# Fitting a minibinder to a Streptomyces DUF6082 protein

The target is a DUF6082 family protein from Streptomyces, possibly a single domain of it.

Target sequence: MKTSLAVLGLVAVGAVQIAQKERHQRQTTEIAVARIHQDWLTHLTTHPNLAVLWAPKDLDAQQYVELLNANQQISSLGLRHRLGLARGQRLSYLATYLMGREHCRRYWQRFGAFREEEALGEKSREHFHEVMNDAYMAQQERKPADA

Starting binder, 66 residues: MSEFELVSIEKAKVKFKGKEYDVKYAIAKRDGQEYIFIGPADDGDELYTFSEYFSEKVAKQILEKQ

The predicted pose of the binder on its target:
Amino acid sequence: MKTSLAVLGLVAVGAVQIAQKERHQRQTTEIAVARIHQDWLTHLTTHPNLAVLWAPKDLDAQQYVELLNANQQISSLGLRHRLGLARGQRLSYLATYLMGREHCRRYWQRFGAFREEEALGEKSREHFHEVMNDAYMAQQERKPADA
Amino acid sequence: MSEFELVSIEKAKVKFKGKEYDVKYAIAKRDGQEYIFIGPADDGDELYTFSEYFSEKVAKQILEKQ
């Protein structure tokens, strides 16, 4: 049975459209989940009594809110990277900017190792972690007392 | 803008990539929808994060225990 070039072309276009639709649906779902998670973190930062109940016992509410703010910024950059909106030198620049902030360095010092474990087996997340960790290490070498 | 209404804070053990973690989770409501948010355990020695990726991967384990 011979298939015409027009029929083969239709099948190929259909497969590309299905793959594009699936990618867009996954991205839309990921953005929606990320927004809900960001809304929760904002809720914690605006409700100190809840933040106290939620925080690890070694942190007071203000210390925890600062880590939540760092979490929000780092997670937002991670999402932008996974969506293809921050790559290469732009990603490195933004990572360096974040690690120039003391709250982000405290977050990374405490949770960076877990973020590494979380990323294992996921190439995009591994790359994001590598760039963030490189930026963190570079800031540690530029301690103000050493300048 | 609608706010979350906290229903409860509970504790659970979850598995992620072959390791077991002690976590807290909140059940909260907003606009007629229930949400589960996963956060750190109470002690400060635990290695946790507010990652939505970790939360998504373990949320089903918590729902199955409800």

The site is mostly helical. It offers aromatic side chains, including the target's W40, W54 and F114, alongside acidic ones such as D39, E117 and E118. The binder meets it with three strands, their loops and a helix.

Every structure and outcome here is computed, not measured. Each candidate adds mutations to the running best, initially the starting binder, and is compared with it.

## The strands over the target's tryptophans

The first candidate changes K to Q at position 24 and A to Y at position 26, and is predicted to be a much weaker binder. In the starting binder's second strand, K24 hydrogen-bonds to the backbone of the target's L53 and W54, while A26 sits against the target's W40 and W54. The variant has no reliable placement. Crowding by tyrosine or the loss of lysine's bonds could be responsible.

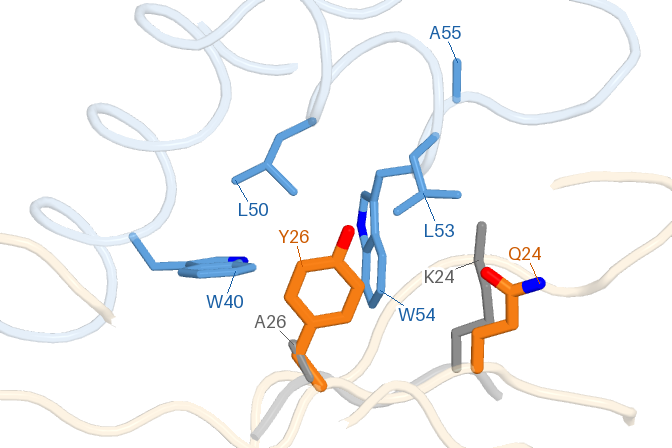
A to Y at position 26 and K to Q at position 24 near the target's W40, L53 and W54, with old side chains gray, new ones orange and target residues blue. Here and below, any dashes link polar atoms that lie close in one sampled model; some don't hold up in repeat predictions, and the text doesn't count them.

Should the binder adopt A to Y at position 28, R to K at position 30 and F to Y at position 37, its predicted hold becomes far weaker. Originally, these strand residues graze the target's W40, form a salt bridge with D39, and rest on I36 and W40, respectively. No dependable arrangement emerges, though the extra bulk beside W40 is one suspect.

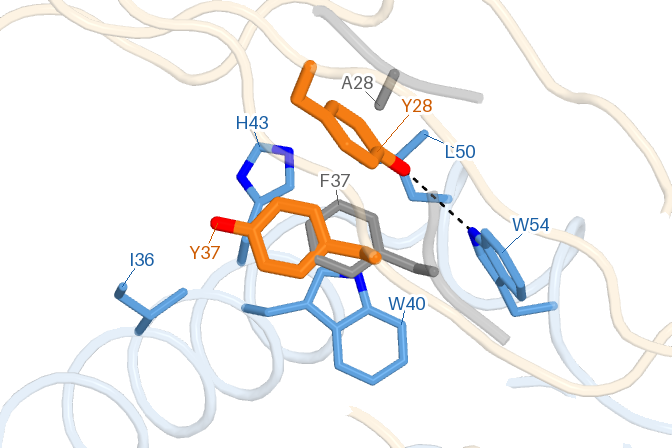
F to Y at position 37 and A to Y at position 28, with the target's I36, W40 and H43.

## Loop and strand positions around the site

For T to L at position 49, the predicted outcome is a loss of affinity. This loop threonine brushes the target's N71 and Y107, whereas leucine only brushes F114. The larger hydrophobic side chain apparently finds little to bury itself against.

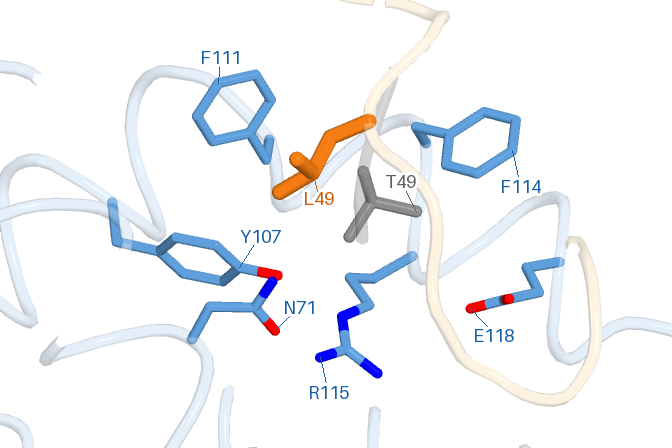
T to L at position 49, with the target's N71, Y107 and F114.

Once E to Y at position 34 is introduced, the binder is expected to bind more weakly. Neither residue at this third-strand position keeps steady contact with the target. The binder docks differently, but the contacts do not say why.

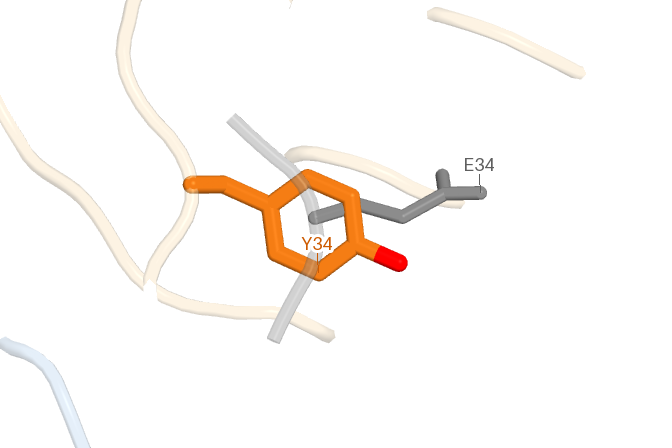
E to Y at position 34, with the old binder overlaid on the new pose and no target residue close enough to draw.

Assuming the binder acquires F to S at position 4, Y to F at position 21 and S to N at position 51, the modelled complex is much less stable. The original residues respectively lie against the target's D39, W40 and H43, touch F114, and hydrogen-bond to E118. The variant cannot be placed with confidence. Removing the ring at position 4 looks costly, but that mutation is never tested alone.

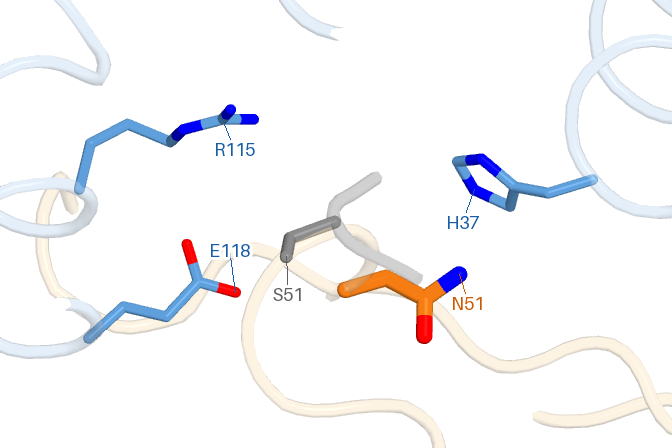
S to N at position 51, overlaid on the earlier pose, with the target's H37, R115 and E118.

The variant with L to N at position 47 and E to K at position 56 is predicted to be a much stronger binder, and becomes the running best. In the loop, N47 grazes the target's F111 as well as the R110 and F114 that leucine grazed. In the helix, K56 gives up glutamate's contact with the target's V33. The binder's T49 gains the target's F111, while its K19 stops packing against the target's E117. Swapping a negative charge for a positive one may suit this acidic site, but neither mutation can claim the credit alone.

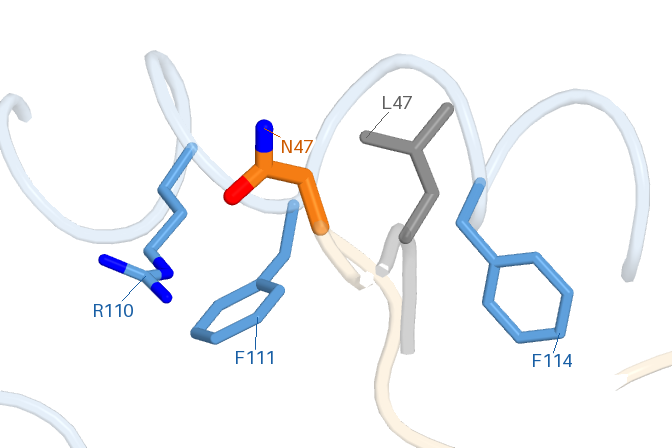
L to N at position 47, with the target's R110, F111 and F114.

Should G to N at position 44 be adopted, the target is predicted to be held more weakly. Neither loop residue makes lasting contact with it. Glycine may allow a backbone shape that asparagine fits less comfortably.

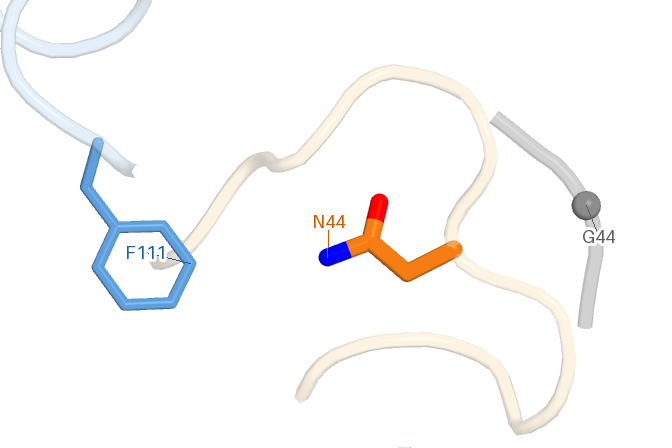
G to N at position 44 near the target's F111, with the old binder overlaid on the new pose.

With E to Y at position 34 and D to L at position 42, the prediction is a large loss of affinity. Position 34 stays clear of the target, and the loop at position 42 loses its contact with the target's K57. Two acidic residues become hydrophobic ones, seemingly with no partner to cover them.

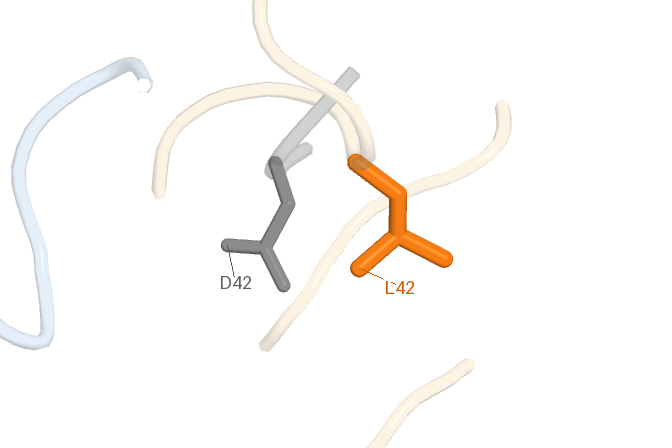
D to L at position 42, with the old binder overlaid on the new pose and no target residue close enough to draw.

## The binder's helix and the loop before it

Once Y to R at position 53 is introduced, predicted binding weakens. In the running best, this helix tyrosine has no steady contact. Arginine hydrogen-bonds to the backbone of the target's E118 and forms a salt bridge with E122, but also approaches the positive R125. The binder's E52 nears the target's E30, and its F50 leaves the target's F114. Like-charge repulsion and lost packing may outweigh the new bonds.

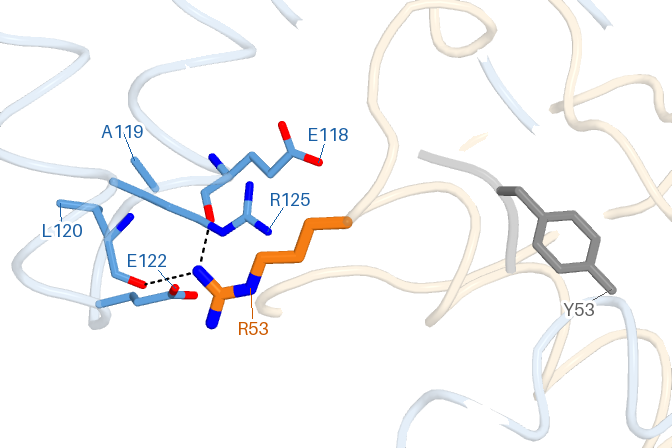
Y to R at position 53, with the target's E118, E122 and R125 and the old binder overlaid on the new pose.

Assuming the running best now acquires T to L at position 49, the computed complex is far less stable. Leucine keeps threonine's contacts with the target's Y107 and F111 and adds Y64 and L67, while the binder's N47 reaches the target's P56. These added contacts do not explain the loss.

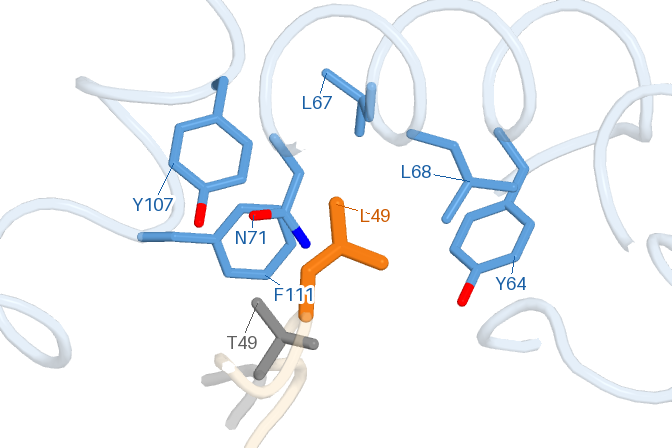
T to L at position 49, with the target's Y64, L67, Y107 and F111.

A variant combining E to I at position 3, A to K at position 26 and E to D at position 52 is predicted to bind much more weakly. Position 3 loses its faint touch on the target's H43 and H47, and position 26 keeps W40 but loses W54. Position 52 trades a salt bridge with the target's R82 for contact with V33 and H37. The binder shifts, and its Y21 and F50 leave the target's F114, with F50 moving to W40, L41 and L44. A long, charged side chain may fit poorly at position 26, though it is only one of three changes.

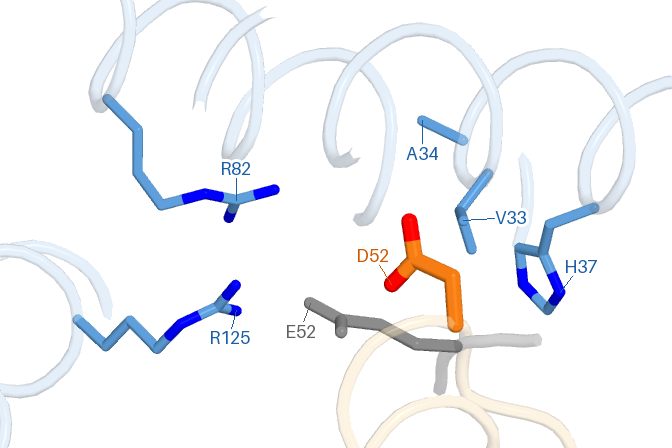
E to D at position 52, with the target's V33, H37 and R82.

Should Q to K at position 33 and T to L at position 49 be adopted, the expected grip is far weaker. Strand position 33 has no steady contact either way, and leucine again adds the target's Y64 and L67 to Y107 and F111. The leucine alone brings a large predicted loss, so lysine need not be the cause.

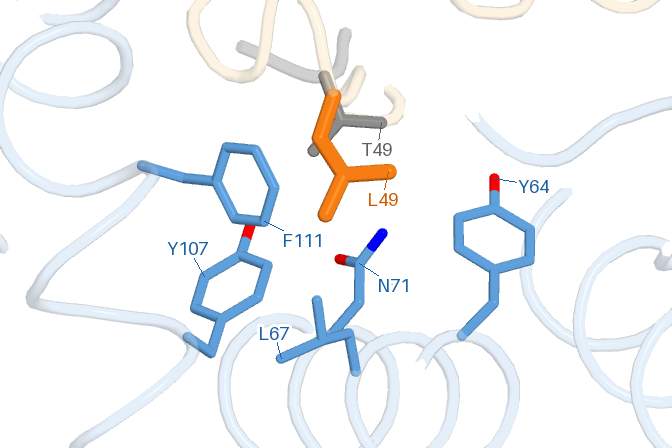
T to L at position 49, with the target's Y64, L67, Y107 and F111.

For F to W at position 50, the forecast is lower affinity. Phenylalanine rests on the target's F114, whereas tryptophan retains no such packing and makes a backbone hydrogen bond to H37. The larger ring may not fit the same space.

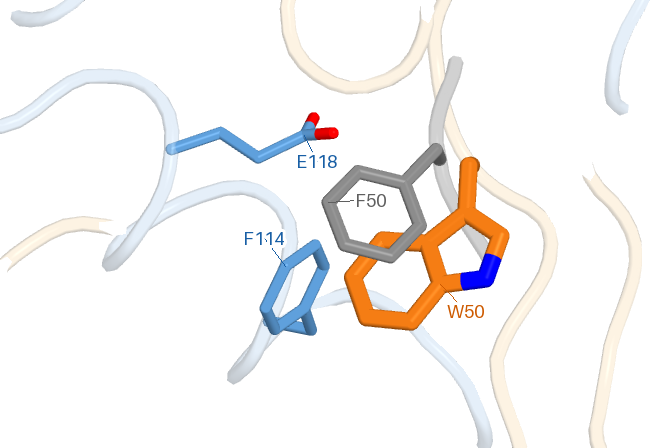
F to W at position 50, with the target's F114 and E118.

## Across the face from W54 to F114

Once E to Y at position 34, D to L at position 42 and T to L at position 49 are introduced together, predicted binding tightens, and this candidate becomes the running best. The binder shifts. Its L42 exchanges the target's K57 for F111 and F114, its L49 adds F114 to Y107 and F111, and its Y34 reaches the target's L5 and A6. The binder's Y48 and F50 leave the target's F114, and both now lie against W54.

On the same background, the pair at positions 34 and 42 and the lone leucine at 49 each fare much worse. The combination seems to support a pose in which both leucines share one aromatic patch.

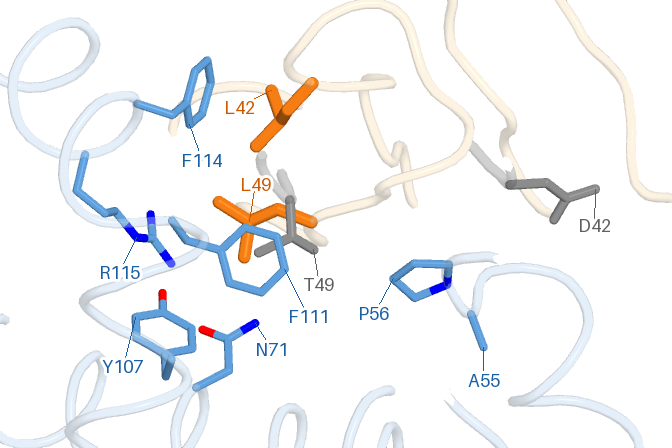
T to L at position 49 and D to L at position 42, with the target's Y107, F111 and F114.

Assuming the binder takes E to D at position 46, F to L at position 50 and S to Y at position 51, the predicted complex is much less stable. Position 46 loses light contact with the target's W54, A55 and P56. The binder's F50 sits among the target's W40, L41, L44 and W54, with a backbone hydrogen bond to N71, but leucine merely skims F111 and F114. Tyrosine replaces serine's hydrogen bonds to the target's R115 and E118 with packing on F114 and E118. The binder shifts, plausibly because both a hydrophobic and a polar anchor are gone.

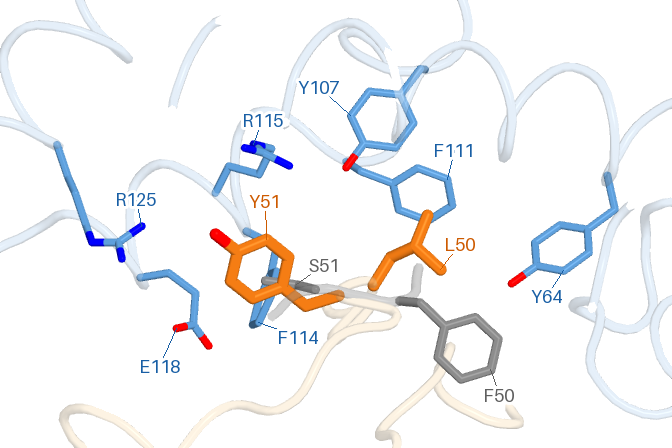
F to L at position 50 and S to Y at position 51, with the target's F111, F114, R115 and E118 and the old binder overlaid on the new pose.

The variant with K to Q at position 65 is predicted to be a much weaker binder. Neither residue at this end of the helix touches the target steadily. Yet the pose moves, and the binder loses K24's backbone hydrogen bond to the target's W54 and L63's contact with the target's V7. The effect appears indirect, perhaps through the lost positive charge.

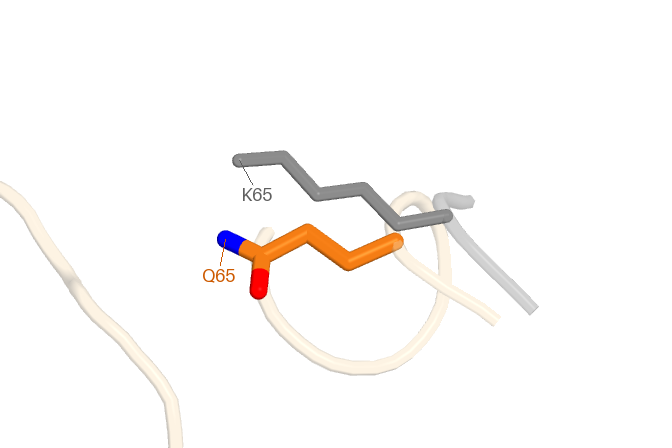
K to Q at position 65, with no target residue close enough to draw.

Should P to V at position 40 be adopted, the target is predicted to be held more tightly, so this mutation is kept. Both residues lie against the target's F114, while the binder's L63 loses the target's V7. The contacts do not account for the gain, but valine generally suits a strand better than proline.

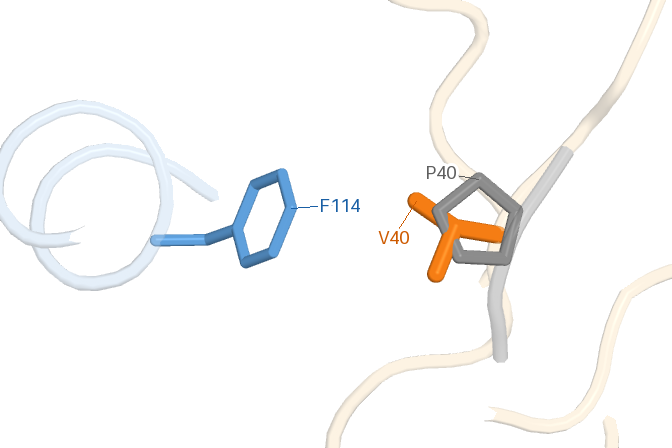
P to V at position 40, with the target's F114.

## What this target wants from a binder

That last candidate is the overall best, with a confidently modelled interface and much stronger predicted binding than the start. It carries Y34, V40, L42, N47, L49 and K56.

Final binder: MSEFELVSIEKAKVKFKGKEYDVKYAIAKRDGQYYIFIGVALDGDENYLFSEYFSKKVAKQILEKQ

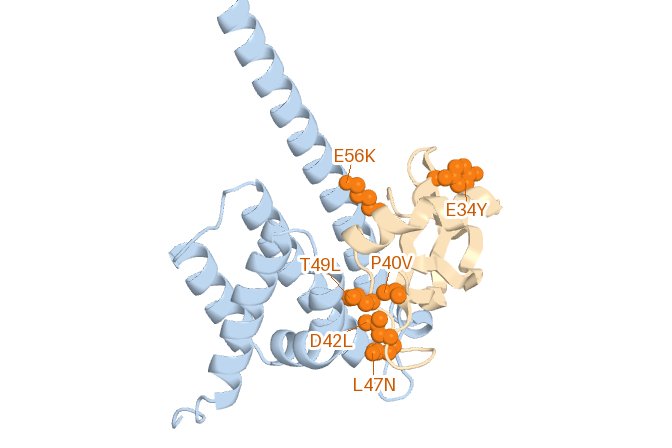
The final complex, with the target pale blue, the binder pale orange and side chains that differ from the start as orange spheres.

The predictions favor hydrophobic cover for two aromatic patches. The binder's F4, I9, A26, F37, Y48 and F50 cover the target's W40 and W54 region. Its Y21, V40, L42, L49 and F54 gather around the target's F114, with the leucines also reaching F111. Phenylalanine is favored at position 50, and probably a small residue at 26.

Polar partners complete the modelled interface. The binder's R30 and K19 form salt bridges with the target's D39 and E117, while its N47, S51 and Y53 hydrogen-bond to the target's R110, E118 and E122, respectively. The binder's K17 and K24 bond to target backbone.

The predictions argue against arginine at position 53, tryptophan at 50, asparagine at 44 and glutamine at 65, and probably against extra bulk over the target's W40. They favor Y34, L42 and L49 only as a set, since every candidate carrying just part of it loses predicted affinity.